The target is the manganese transport regulator from Bacillota.

Target sequence: MTTPSMEDYIEQIYLLIEQKGYARVSDIADSLNVHPSSVTKMVQKLDKDAYLIYEKYRGLILTPQGKKMGKKLVERHALLERFLLNLGVDKDQAIRMLKALNIT

Starting nanobody, numbered sequentially along the chain: EVQLVESGGGLVQPGGSLRLSCTTSTSLSRFDIMGWYRQAPGKQRELVASIKRDGSTYYADSMKGRFTISRDNARNTVFLEMNNLTTEDTAVYYCNAFRVDPGGREYDYWGQGTQVTVSS

Folding the sequences together gives this model.
């Protein structure tokens, strides 16, 4: 029941690309604490749904739709995190709570 | 400079059909993905349909079965056939073309938009 959602993947891919300029399957797997085969399966679904382009020699490339969704998710996450911190929830607890809320 | 020119918008009654066209100034094979987006008043721009270089297509759930994206590579044109239109389809429709060069640089091209109005 804690399997990362499509939105969790898009958000993490967006963050990795912003931070490092690329997103590898292994980096995504580590960040989401899932097996690389699960990442590959989700990446293929996101490719089919036009959130990204996955090509063997070019890696993961977010489409305009994927970038828009990733940016929205990161901004929403940051806003909700700031709200929880203002209520006195510590950073680690806020992160866990926000991840639980994205389970759908 | 890549240019995208949309046409085919207009006024149509509910239940009607329209065909939008997007003509590019260069070969369609240069783009990784092309698509149609729309923005209704007071709403955010949303993806309607897209077509990849290999011809595979995607449709947003609400357009499934009513809209068809296609292309004519010889005329550098991408089409959106819209059938069984409702007032909720009223929006400005934008053509988008996207590519990434071998060095990783992204190129994101947008047309000026064409208005589609569905009114009883």
């Amino acid at each position: 029941m804690t399997t990362p959602s499509m939105e969790d993947y898009i958000e993490q891919i967006y963050l990795l690309i912003e931070q490092k300029g690329y997103a590898r399957v292994s980096d995504i797997a580590d960040s989401l604490n899932v097996h690389p085969s699960s990442v590959t399966k989700m990446v293929q679904k996101l490719d089919k749904d036009a959130y990204l382009i996955y090509e063997k020699y070019r890696g993961l490339i977010l489409t305009p739709q994927g970038k828009k969704m990733g940016k929205k998710l990161v901004e929403r996450h940051a806003l909700l995190e700031r709200f929880l911190l203002n209520l006195g929830v510590d950073k680690d607890q806020a992160i866990r709570m926000l991840k639980a809320l994205n389970i759908t | 400079e890549v240019q995208l020119v949309e046409s085919g918008g207009g006024l149509v009654q509910p239940g009607g059909s329209l065909r939008l066209s997007c003509t590019t100034s260069t070969s369609l094979s240069r783009f990784d993905i092309m698509g149609w987006y729309r923005q209704a008043p007071g709403k955010q721009r949303e993806l309607v349909a897209s077509i990849k270089r290999d011809g595979s297509t995607y449709y947003a759930d609400s357009m499934k079965g009513r809209f068809t994206i296609s292309r004519d590579n010889a005329r550098n044109t991408v089409f959106l056939e819209m059938n069984n239109l409702t007032t909720e389809d009223t929006a400005v429709y934008y053509c988008n073309a996207f590519r990434v060069d071998p060095g990783g640089r992204e190129y994101d091209y947008w047309g000026q938009g064409t208005q589609v109005t569905v009114s009883s």

All structures here are computer models, and every effect on binding is predicted from them rather than measured.

The first variant combines S29→F in the binder's CDR1 with E106→R in CDR3, and is predicted to be strongly advantageous. Neither side chain at 29 makes steady contact with the target. E106 forms a salt bridge with target K67, whereas R106 hydrogen-bonds to the backbone of target L62, despite lying near the like charge of K67. Binder K52 also stops packing against target D47. The backbone bond may outweigh the lost ion pair, although the two substitutions are not separated here. This variant becomes the parent, the best design so far and the basis for further substitutions.

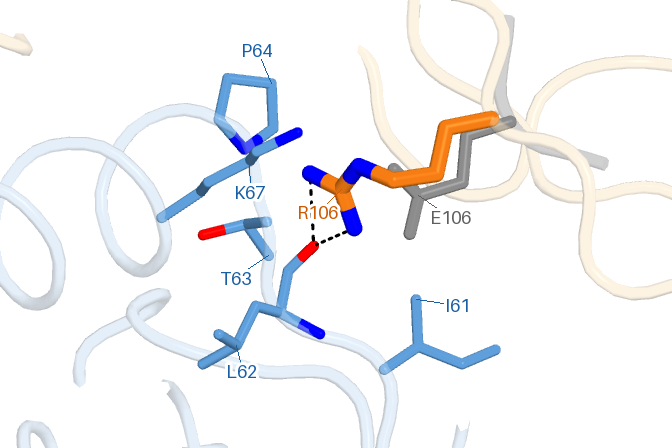
E106→R beside target L62, P64 and K67, with the old side chain gray, the new one orange and target residues blue. Only one of the repeated predictions is pictured each time, with dashes for its possible hydrogen bonds; the text goes by what most predictions agree on, which may be fewer bonds.

Pairing D32→Q in CDR1 with D108→E in CDR3 is predicted to be severely damaging. In the parent, D32 forms a salt bridge with target R58 near the like-charged target E55, and D108 rests against target P64. The variant has no reliable modelled binding mode. Glutamine cannot supply the charge for the bridge, a plausible cause, but either substitution could be responsible. The parent is kept.

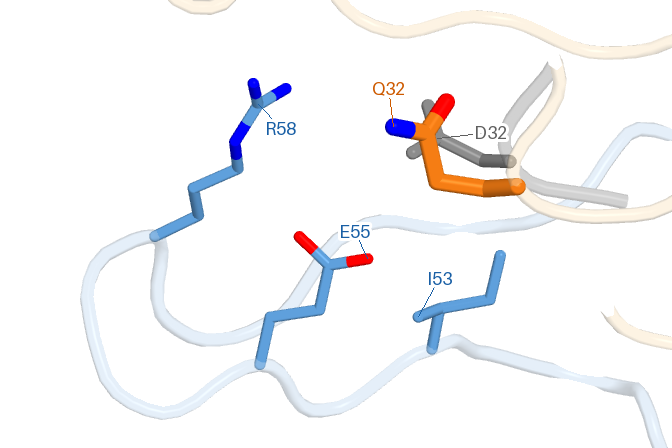
D32→Q with target I53, E55 and R58.

On its own, R106→K is predicted to be highly damaging, and the binder can no longer be placed with confidence. Lysine keeps the positive charge near target K67 but lacks arginine's broad guanidinium group, with its several hydrogen-bond donors. It may therefore incur the repulsion without reproducing the bond to the target's L62 backbone. R106 stays.

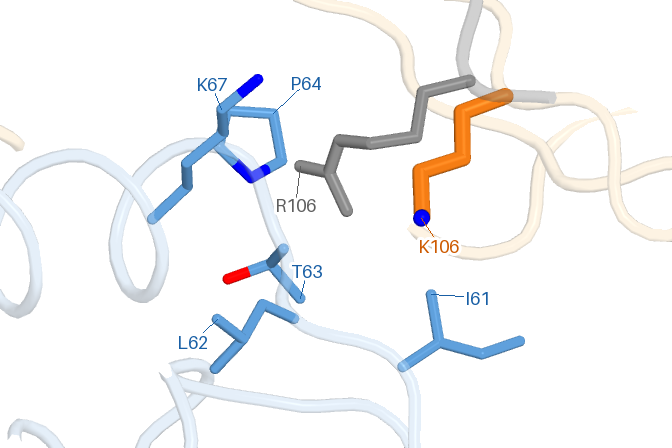
R106→K with target L62, P64 and K67.

The single substitution D108→E is predicted to be advantageous. Both side chains pack against target P64, at the start of a helix. Glutamate's extra methylene may fit the proline ring better, though no new contact explains the gain. The result also points to D32→Q as the harmful member of the earlier pair. E108 is carried into the new parent.

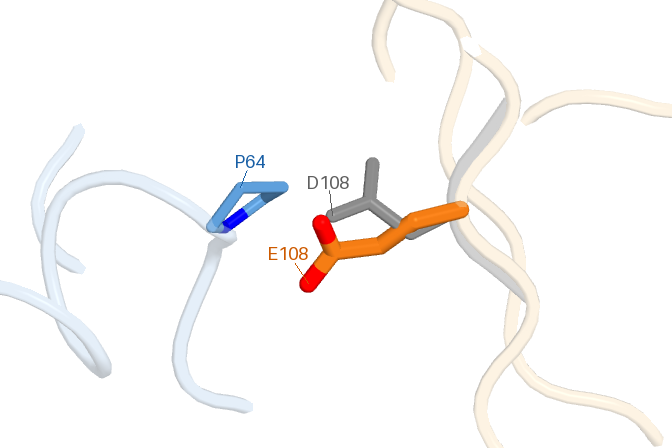
D108→E next to target P64.

For D32→N with R106→L, the prediction is severely damaging, and no dependable complex emerges. Asparagine has the size of aspartate without the charge that pairs with target R58, while a leucine side chain cannot hydrogen-bond to the target's L62 backbone. Either loss might suffice, and neither substitution is retained.

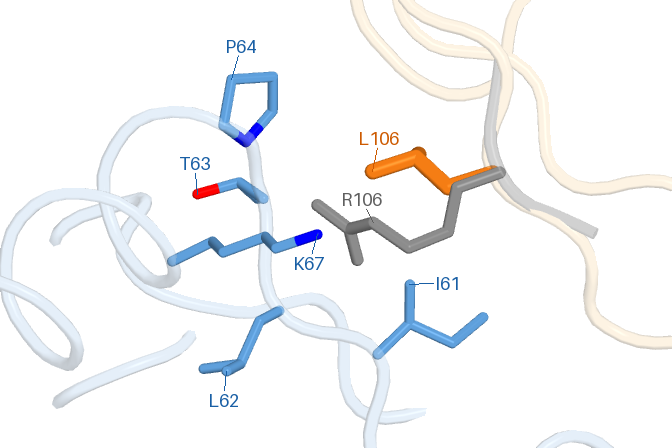
R106→L laid onto the parent's pose, near target L62, P64 and K67.

The reversion R106→E is predicted to be damaging. It restores the salt bridge with target K67 and gives up the hydrogen bond to the target's L62 backbone. Because F29 is unchanged, this comparison isolates a benefit of arginine, which is kept. Charge complementarity alone would have suggested glutamate, but an exposed salt bridge competes with water and may be worth less than a well-placed backbone bond.

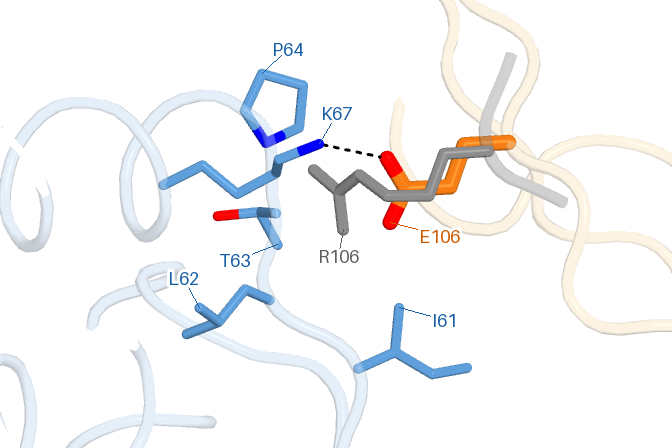
R106→E with target L62, P64 and K67.

Together, D32→E and the CDR3 substitution N96→L are predicted to be damaging. E32 preserves the salt bridge with target R58 and packs against target I53, but also sits close to the negative E55. L96 packs against target P64, which N96 only grazes. Repulsion from the longer acid or loss of the polar amide at 96 could offset the added packing; the pair does not distinguish them. The parent stands.

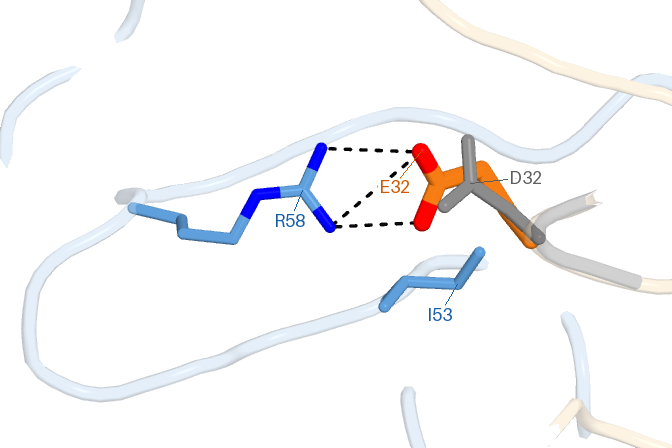
D32→E with target I53 and R58.

R99→V, in CDR3, is predicted to be tolerated, with essentially no change. Neither residue makes a lasting contact with the target, which probably explains why so different a side chain matters so little. Binder I33 loses its packing against target T63 without evident cost. With nothing gained, R99 remains.

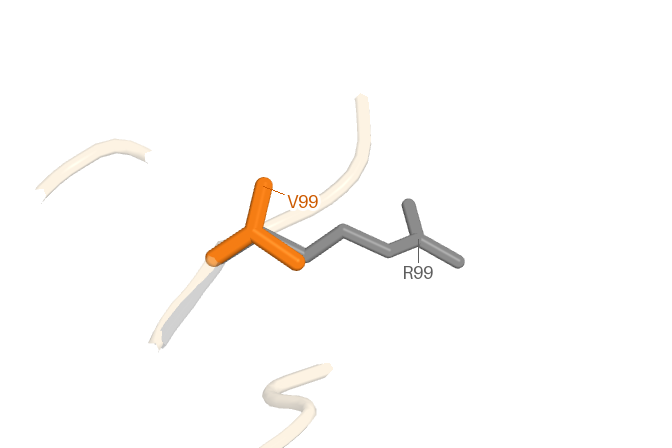
R99→V, with no target residue close enough to be drawn.

Combining Y58→R in CDR2 with N96→M is predicted to be very damaging. Like the tyrosine, binder R58 packs against target D49 and A50, and it adds hydrogen bonds to the target's D49 backbone and Y51. M96 packs against target P64. Elsewhere, binder F98 gains contact with target I53, while binder I33 loses target I53 and T63. These contacts do not readily explain so large a penalty, and they show that extra hydrogen bonds need not improve a design. The variant is set aside.

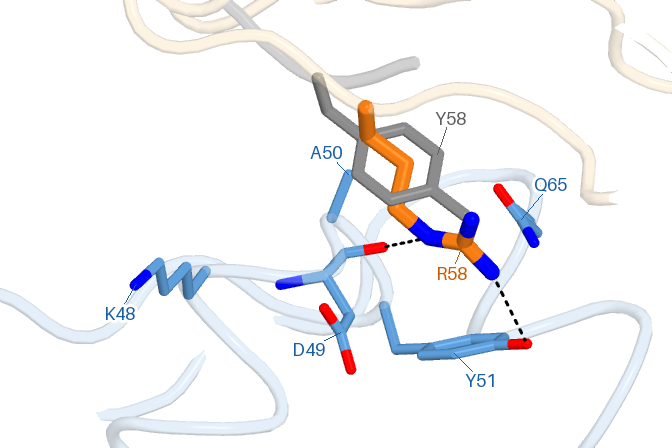
Y58→R with target D49, A50 and Y51.

D32→H with Y58→N is predicted to be strongly damaging, leaving the binding mode uncertain. Histidine offers target R58 no negative charge, and asparagine has much less surface than tyrosine to lay over target D49 and A50. Both losses may contribute, and the parent is unchanged.

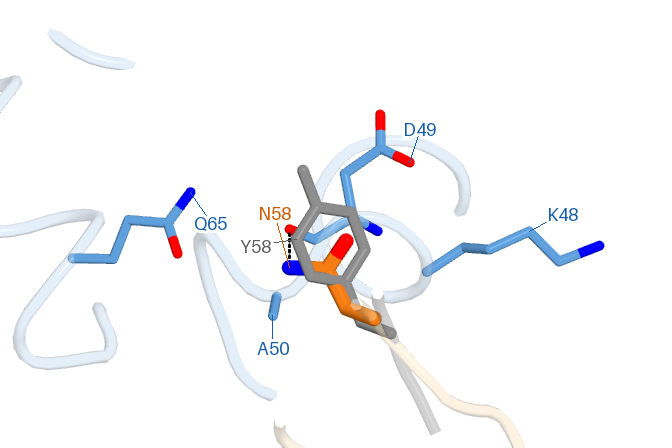
Y58→N with target K48, D49 and A50.

When Y58→R accompanies F98→L in CDR3, the result is predicted to be severely damaging. The parent's F98 lies against target I61, T63 and P64, a largely nonpolar patch where a strand leads into a helix. Leucine is hydrophobic too, but may cover it less fully. No credible complex is obtained, and since binder Y58 also loses its ring over target D49 and A50, the leucine cannot be judged alone. Both aromatics stay.

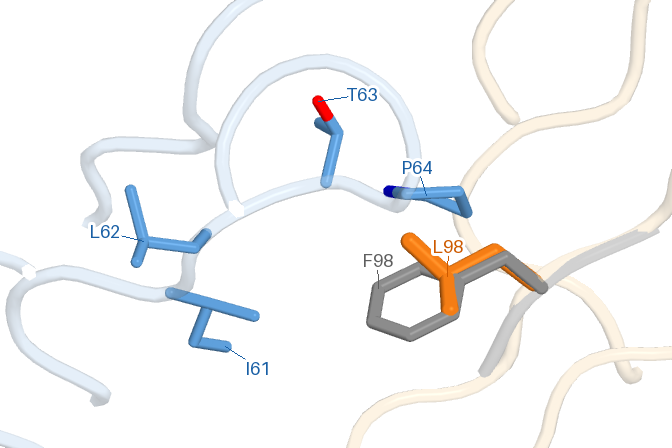
F98→L laid onto the parent's pose, against target I61, T63 and P64.

The CDR3 pair R106→F and E108→L is predicted to be highly damaging, with no well-defined placement on the target. Phenylalanine cannot replace arginine's hydrogen bond to target L62. Leucine could in principle pack against target P64 as E108 does, but any such contact evidently does not compensate. The parent keeps both charged residues.

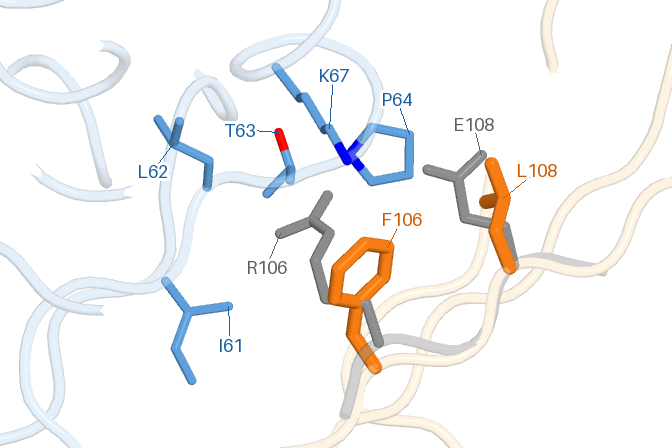
R106→F and E108→L laid onto the parent's pose, near target L62, P64 and K67.

Introducing D32→M and F98→N is predicted to be very damaging, and the model settles on no trustworthy arrangement. Methionine cannot form the ion pair with target R58, and asparagine puts a small polar group where a ring covered target I61, T63 and P64. Each seems poorly matched to its surroundings, and neither is adopted.

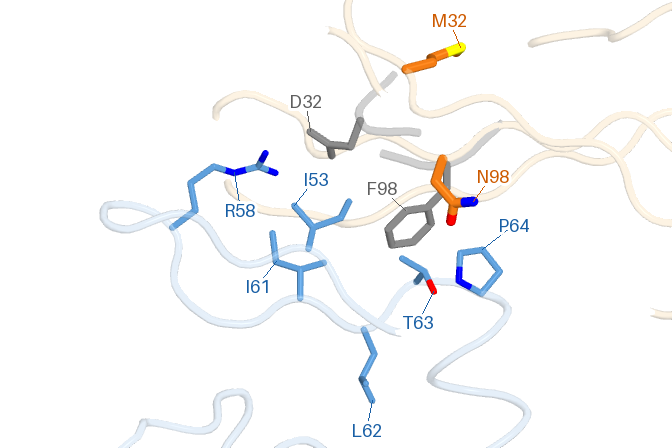
F98→N and D32→M laid onto the parent's pose, with target I53, R58, I61 and P64.

K52→S in CDR2, made alongside F98→Y, is predicted to be strongly damaging. Serine is too short and uncharged to maintain the salt bridge from binder K52 to target D47. Tyrosine keeps the ring at 98 but adds a hydroxyl that may be hard to accommodate by target I61 and P64. With no reliable structure and both changes present, the cause is unresolved. The parent is retained.

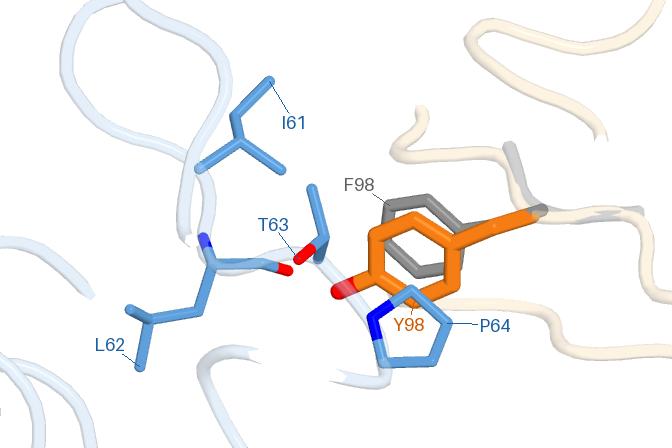
F98→Y laid onto the parent's pose, with target I61, T63 and P64.

The CDR2 substitutions R53→K and Y58→R are jointly predicted to be severely damaging and yield no convincing complex. Binder R53 lies near the like-charged target R58, and lysine would not remove that repulsion. Y58→R again takes the ring away from target D49 and A50. Its recurrence in poor variants casts suspicion on it, although it has not been tested alone. Neither change is kept.

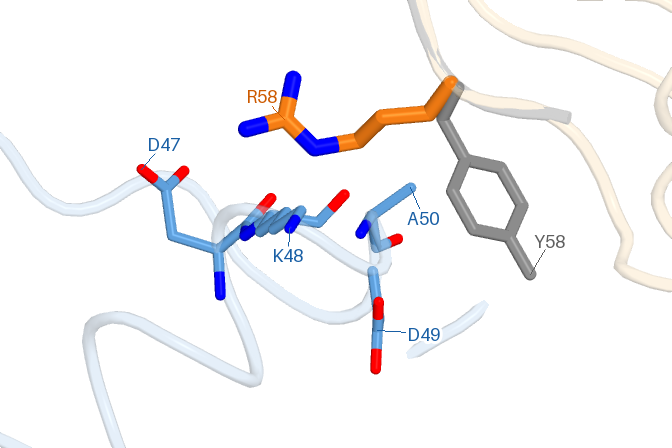
Y58→R with target D47, D49 and A50.

Y58→W with V100→Q in CDR3 is predicted to be advantageous. W58 packs against target D49 and A50 as tyrosine does, perhaps more fully with its larger ring system. Q100 preserves valine's packing on target I61 and its backbone hydrogen bond to target R58. Nearby, binder K52 gains a hydrogen bond to the target's L52 backbone and packing on target I53, and binder R53 gains a salt bridge with target E55. Framework R45 loses its backbone bond to target K68. CDR2 appears better seated, though neither substitution can take sole credit. Both pass into the new parent.

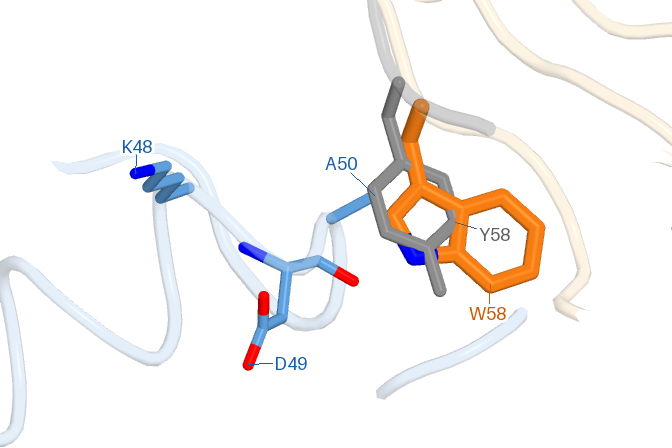
Y58→W with target K48, D49 and A50.

Placing aromatics at two sites, R53→W and N96→F, is predicted to be highly damaging. Tryptophan removes the positive charge near target R58, but also the salt bridge with target E55. N96 has no steady target contact in this parent, so phenylalanine may crowd its neighbours, though no dependable structure is available to show this. The parent stays.

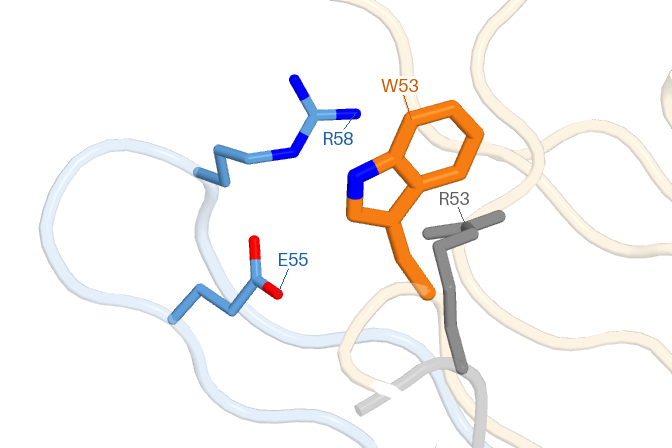
R53→W with target E55 and R58.

The best design carries S29→F, Y58→W, V100→Q, R106 in place of E106, and D108→E. Its predicted binding is far better than that of the starting nanobody, and its modelled interface is moderately confident.

Final sequence: EVQLVESGGGLVQPGGSLRLSCTTSTSLFRFDIMGWYRQAPGKQRELVASIKRDGSTWYADSMKGRFTISRDNARNTVFLEMNNLTTEDTAVYYCNAFRQDPGGRRYEYWGQGTQVTVSS

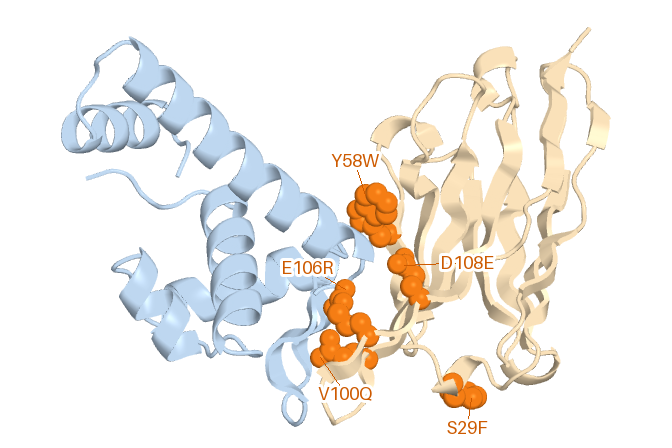
The final complex, with the target pale blue, the binder pale orange and side chains that differ from the start as orange spheres.

Against this target, the predictions favor aromatic packing surrounded by specific polar contacts. The clearest preferences, each supported by a single substitution, are arginine at binder 106, bonding to the target's L62 backbone, and glutamate over aspartate at 108, against target P64. Evidence from paired substitutions favors phenylalanine at 98 over target I61 and P64, a large aromatic at 58 over target D49 and A50, and aspartate at 32 facing target R58. In the best model, binder K52 and R53 pair with target D47 and E55, while Q100 packs on target I61 and bonds through its backbone to target R58. Binder I33 and L47 add packing on target I53 and Q65, respectively. Position 99 accepts valine as readily as arginine, and the role of F29 is unresolved.

The predictions argue against neutralizing position 32, replacing the rings at 58 and 98 with nonaromatic side chains, or exchanging R106, even for lysine. Larger hydrophobic residues at 96 appear only in poorer variants, always alongside another substitution. Neither a conserved charge nor an added contact is enough to ensure a better predicted interface.